# Side-chain changes in a nanobody against a DUF1659 protein

The target was a DUF1659 domain-containing protein from Desulfosporosinus: MSVQSIPLNSALVVVYQAGLTALGAPIKKQKSLNYLRFDASDQALHDAAHTLFGLSQNPVVEVLNRKTFELIEE

The starting binder was a nanobody (VHH): QVQLQESGGGLVQAGGSLRLSCAASGSDVSDKAMGWYRQAPGKQREFVAISSGEVIIYAGSVKGRFTISRDNAKNTVYLQMNSLEPEDTAVYYCNVYMSGRLYWGQGTQVTVSA

The predicted pose of the binder on its target:
Amino acid sequence: MSVQSIPLNSALVVVYQAGLTALGAPIKKQKSLNYLRFDASDQALHDAAHTLFGLSQNPVVEVLNRKTFELIEE
Amino acid sequence: QVQLQESGGGLVQAGGSLRLSCAASGSDVSDKAMGWYRQAPGKQREFVAISSGEVIIYAGSVKGRFTISRDNAKNTVYLQMNSLEPEDTAVYYCNVYMSGRLYWGQGTQVTVSA
């Protein structure tokens, strides 16, 4: 018996600064676009995030490529 | 510097179709994220579509009706707009993300009459 991981999809997760706390620390929030192609390249996702947030008043802090796998027994 | 020129806007009746073009000059944009935004009178400019390599993203209000595509040989991005509605009336802007910045075209007017 062996376990295999089956690629399913990618999600583009954009972490942005939505303001400051009363003590001046950044408030971070996320916007996720799920069910993108698993083979989406890091460059394509990064550039898509900055295009999507290009007019936003909230600066992009991080861009994450979140990949999903199904684990199955064969 | 990259320059973007939109074209293909016009007046169309509801249910009709238009194809917008955005030709880039001054830089090759084949490997760059490009998108379409629109701005109706009195409203903020809003996202319509993005093409970035194999990643294509649409605003929910246009999904299924609009298609973004590229012709890299012509350094051009397109927006095929089908089943147009009066609420699609706006100035449509093309953009490209390059060197950490967005560059914008001057826009093309699309007017959809009832």
């Amino acid at each position: 018996m062996s376990v295999q991981s089956i690629p399913l999809n990618s999600a583009l997760v954009v972490v942005y600064q939505a303001g400051l706390t009363a003590l001046g620390a950044p408030i971070k929030k996320q916007k996720s676009l799920n069910y993108l192609r698993f083979d989406a390249s890091d460059q394509a996702l990064h550039d898509a995030a900055h295009t999507l947030f290009g007019l936003s008043q909230n600066p992009v802090v991080e861009v994450l490529n979140r990949k999903t796998f199904e684990l199955i027994e064969e | 510097q990259v320059q973007l020129q939109e074209s293909g806007g016009g007046l169309v009746q509801a249910g009709g179709s238009l194809r917008l073009s955005c030709a880039a000059s001054g830089s090759d944009v084949s490997d760059k994220a490009m998108g379409w935004y629109r701005q109706a009178p009195g409203k903020q400019r809003e996202f319509v579509a993005i093409s970035s390599g194999e990643v294509i993203i649409y605003a929910g209000s246009v999904k299924g009706r609009f298609t973004i595509s590229r012709d890299n040989a012509k350094n051009t991005v397109y927006l095929q707009m089908n089943s147009l509605e009066p609420e699609d009336t706006a100035v449509y802007y093309c953009n490209v993300y390059m060197s950490g910045r967005l560059y914008w075209g001057q826009g093309t007017q699309v007017t959809v009459s009832a």

The site centered on a helical stretch of the target from A44 to F53, along with nearby loop and strand residues. The nanobody's CDR2 covered target A44 and A48, its CDR3 lay against D47, H50, T51 and G54, and its framework met T51, L52 and L55. Residues are numbered sequentially along each chain, not by an antibody convention.

All structures described here, and every gain, loss or unchanged result, are computed estimates rather than measurements. Each variant carried one change to the baseline, meaning the best design up to that point.

1. I50Q, in CDR2, made a poorer predicted binder. Isoleucine had rested against target A48, T51 and L52. Glutamine kept the A48 contact and hydrogen-bonded to T51, while binder Y97 picked up target H46. These additions apparently did not repay the cost of placing an amide on a largely nonpolar patch.

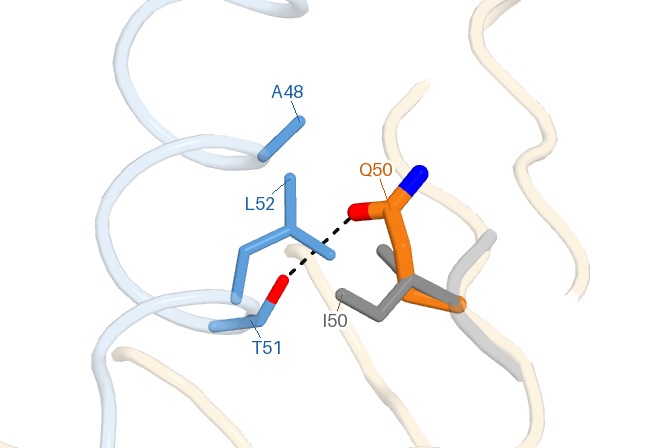
The I50Q change is shown with the old side chain in gray, the new one in orange, and target A48, T51 and L52 in blue. The close-ups each come from a single predicted structure, whose polar contacts are dashed; the text counts only contacts that most of the models share.

2. With S52F, in CDR2, predicted affinity fell sharply. Serine had fitted against target A44 and A48 and formed a hydrogen bond to the A44 backbone. The phenylalanine variant could not be placed reliably, so its contacts are unknown, but a phenyl ring cannot supply that bond.

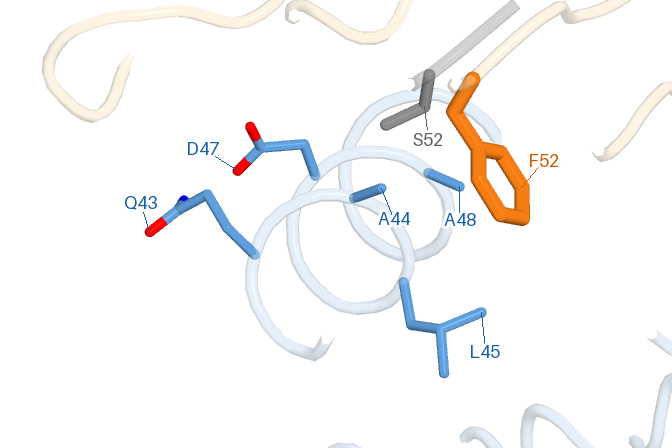
S52F is shown with target A44, D47 and A48.

3. Y97F, in CDR3, left predicted affinity essentially unchanged, and the baseline was kept. Both rings lay against target D47 and H50, suggesting that the tyrosine hydroxyl added little.

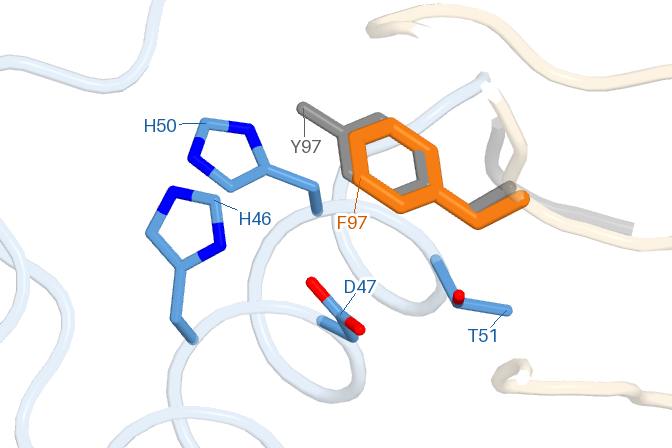
Y97F is shown with target D47 and H50.

4. The CDR3 variant L102G underperformed in silico. Leucine had touched target T51 and G54, whereas glycine made no consistent contact. The hydrogen bond from binder Y37 to the target L52 backbone also disappeared, so the leucine may have helped to seat the neighboring framework.

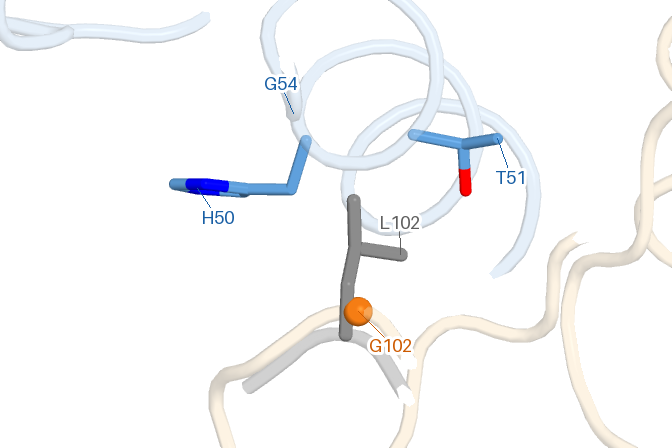
L102G is shown with target H50, T51 and G54.

5. E54L, in CDR2, was predicted to boost binding and became part of the baseline. Glutamate had contacted target D39, A40 and S41, with a hydrogen bond to the S41 backbone. Leucine lay instead against R37, D39 and A40, and binder V55 gained a contact with target A48. Removing a negative charge beside D39, together with the new packing, probably outweighed the lost bond.

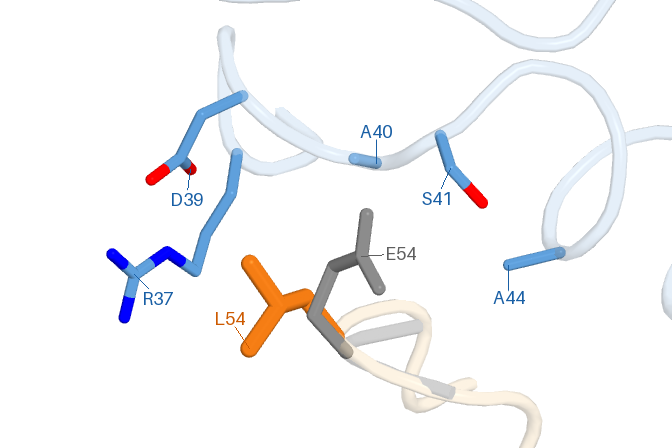
E54L is shown with target R37, D39, A40 and S41.

6. The modelled interface deteriorated greatly with L102Y in CDR3. Tyrosine kept leucine's contact with target G54 but exchanged T51 for H50, to whose backbone it hydrogen-bonded. The loss of packing on T51 may have mattered, although the contacts do not explain so large a decline.

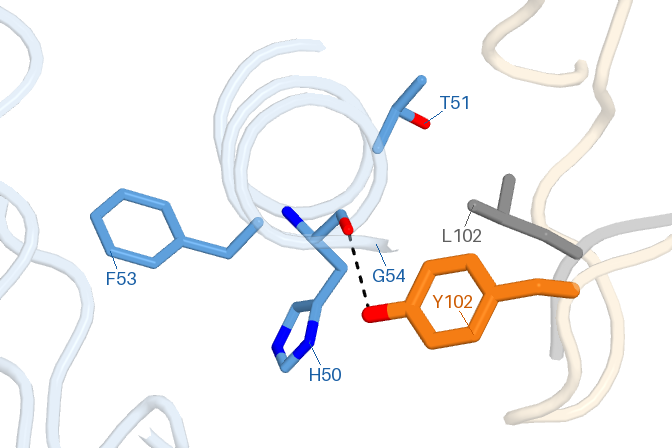
L102Y is shown with target H50, T51 and G54.

7. V55N, in CDR2, gave a much poorer predicted binder. Valine had nestled against target A44, L45 and A48, and no dependable arrangement emerged for asparagine. Those target side chains are all nonpolar and would probably offer an amide little in return for shedding its water.

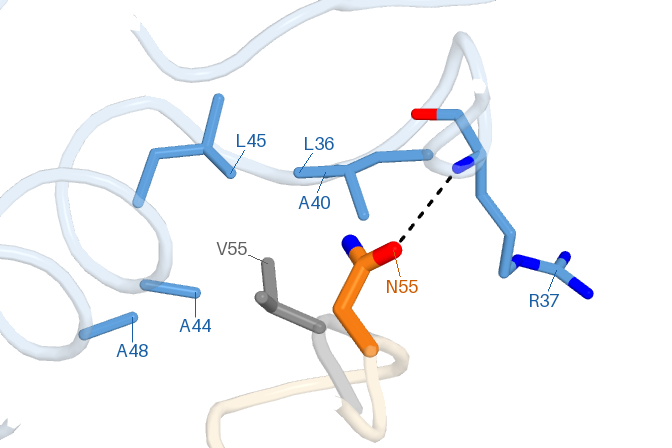
V55N is shown with target A44, L45 and A48.

8. Predicted affinity fell with L102N in CDR3. Asparagine hydrogen-bonded to the target H50 backbone but gave up leucine's packing against T51 and G54, and binder V55 lost target A48. As with tyrosine, a new hydrogen bond seemed a poor exchange for the fit of leucine.

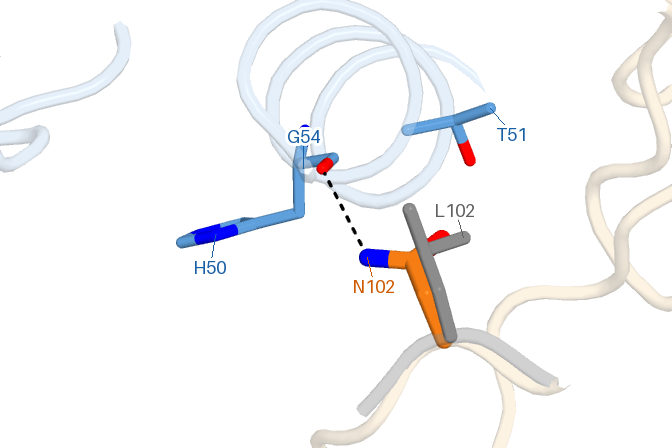
L102N is shown with target H50, T51 and G54.

9. L54Y, in CDR2, was predicted to diminish binding. Tyrosine retained leucine's contacts with target R37 and D39 but not A40, and binder V55 again parted from target A48. The larger ring may have kept CDR2 from settling as closely.

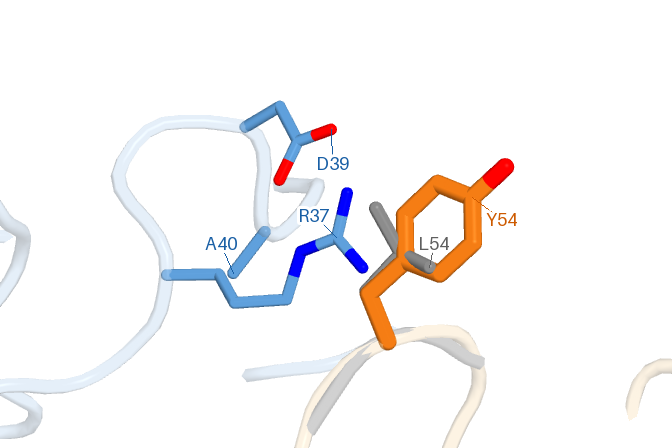
L54Y is shown with target R37, D39 and A40.

10. The CDR2 variant S52G underperformed by a wide margin in silico. Glycine only grazed target A44, without serine's hydrogen bond to that backbone or its contact with A48. Small size alone was evidently insufficient here.

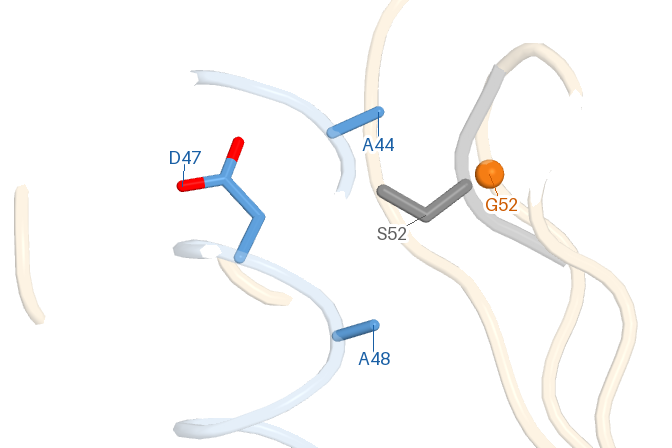
S52G is shown with target A44, D47 and A48.

11. With S52T, at the same CDR2 position, predicted affinity fell steeply. Threonine still touched target A44 and A48, but its hydroxyl did not reproduce serine's hydrogen bond. Binder L54 also lost target D39 and A40, and binder V55 lost A48, suggesting that the added methyl group displaced the loop.

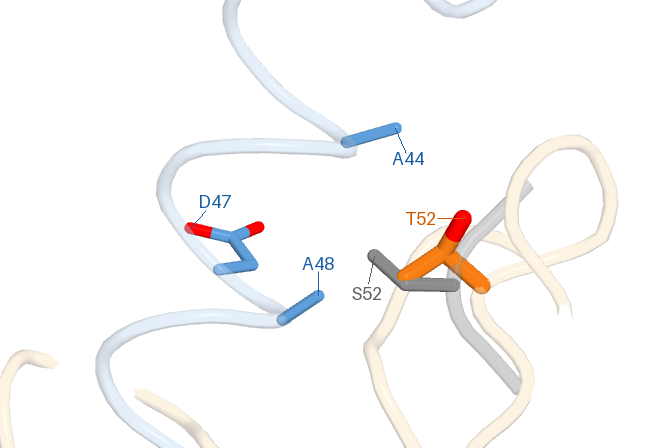
S52T is shown with target A44, D47 and A48.

12. Predicted affinity rose with I50V in CDR2, which joined E54L in the baseline. Valine kept isoleucine's contacts with target A48 and T51 but no longer reached L52. The contacts alone do not explain the gain, though a shorter side chain that remained nonpolar may have fitted more easily against the helix.

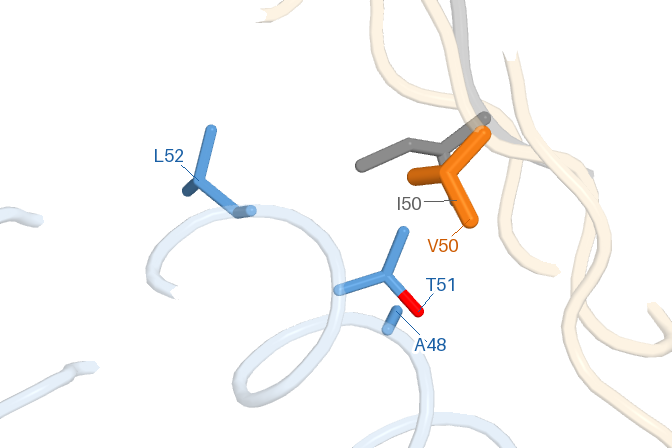
I50V is shown with target A48, T51 and L52.

13. I57T, in CDR2, produced a poorer predicted binder. Like isoleucine, threonine touched L33 on a target strand. The partner was the same, but a smaller, more polar side chain presumably covered that leucine less favorably.

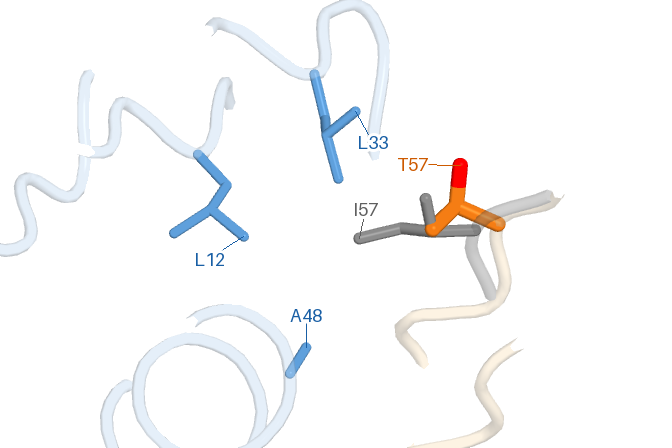
I57T is shown with target L12, L33 and A48.

14. With I57A, also in CDR2, the modelled interface deteriorated. Alanine still reached target L33, while binder L102 lost its contact with target T51. A lone methyl group probably offered too little nonpolar surface to replace isoleucine.

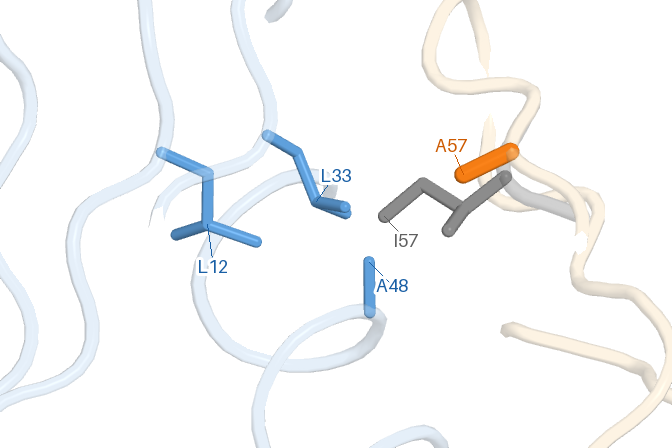
I57A is shown with target L12, L33 and A48.

15. S52N, in CDR2, was predicted to diminish binding severely. Serine's fit against target A44 and A48 gave way to a placement too uncertain to interpret. Asparagine can form hydrogen bonds, but its geometry may have been unsuited to the one serine made with the A44 backbone.

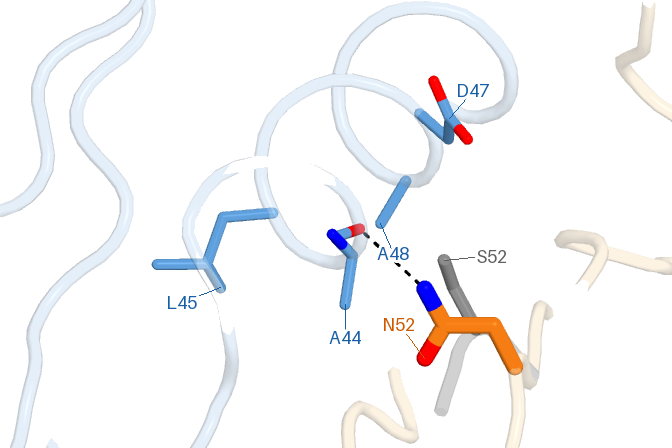
S52N is shown with target A44, L45, D47 and A48.

16. The CDR2 variant I57N was a far poorer predicted binder. Asparagine kept the contact with target L33, and both it and binder V55 reached target L36. However, binder Y37 lost target L55, and binder V50 lost target T51. An amide among leucines was probably unfavorable and may have shifted the wider interface.

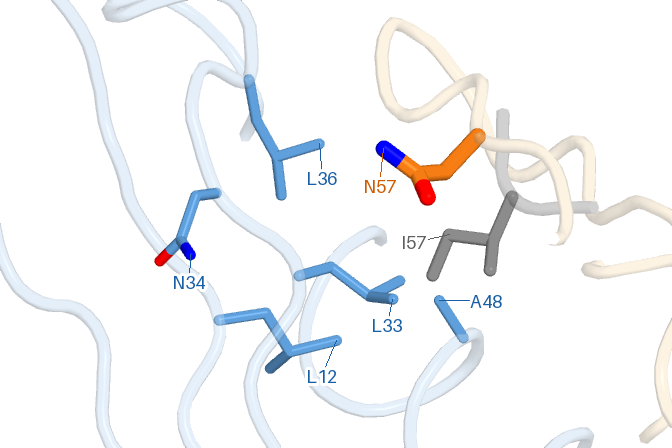
I57N is shown with target L12, L33 and L36.

17. S52Q, in CDR2, underperformed in silico. Glutamine touched target A44 and D47 but lacked serine's A48 contact and its hydrogen bond to the A44 backbone, and binder V55 lost A48 as well. The missing bond was again a plausible cause. The contacts do not show why glutamine was penalized less than the other replacements at this position.

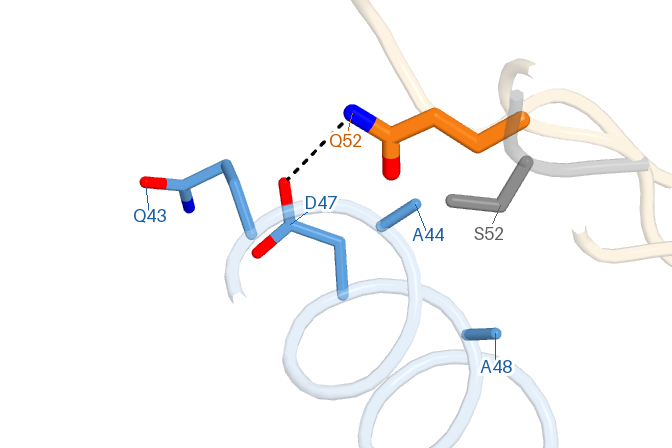
S52Q is shown with target A44, D47 and A48.

The best design carried I50V/E54L and was a far better predicted binder than the start, with a confidently modelled interface. Its sequence was: QVQLQESGGGLVQAGGSLRLSCAASGSDVSDKAMGWYRQAPGKQREFVAVSSGLVIIYAGSVKGRFTISRDNAKNTVYLQMNSLEPEDTAVYYCNVYMSGRLYWGQGTQVTVSA

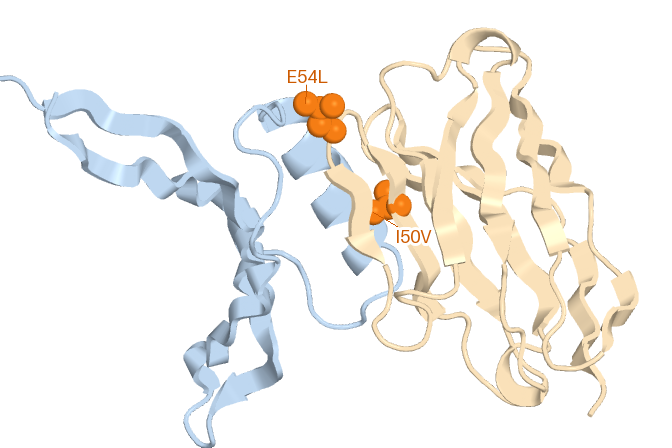
The final complex is shown with the target in pale blue, the binder in pale orange, and the I50V/E54L side chains as orange spheres.

Against this target, the predictions favor a closely fitted, mostly nonpolar CDR2 around one specific polar contact, the hydrogen bond from binder S52 to the target A44 backbone. Every replacement tried for that serine lowered predicted affinity. The preferred binder residues around it were aliphatic: valine at 50 against target A48 and T51, leucine at 54 against R37, D39 and A40, valine at 55 against A44, L45 and A48, and isoleucine at 57 against L33.

In CDR3, the predictions favor leucine at 102 against target T51 and G54, and accept either tyrosine or phenylalanine at 97. Binder A33 in CDR1 met target D47, and framework Y37, R45, F47 and W104 engaged the stretch from target T51 to L55, but these positions were never varied, so their preferences remain untested.

The predictions argue against polar side chains at binder positions 50, 55 and 57, glutamate or tyrosine at 54, and cutting back the side chain at 57 or 102. They also caution against trading nonpolar packing for a new hydrogen bond, which gave a poorer predicted binder each time it occurred at 50 or 102.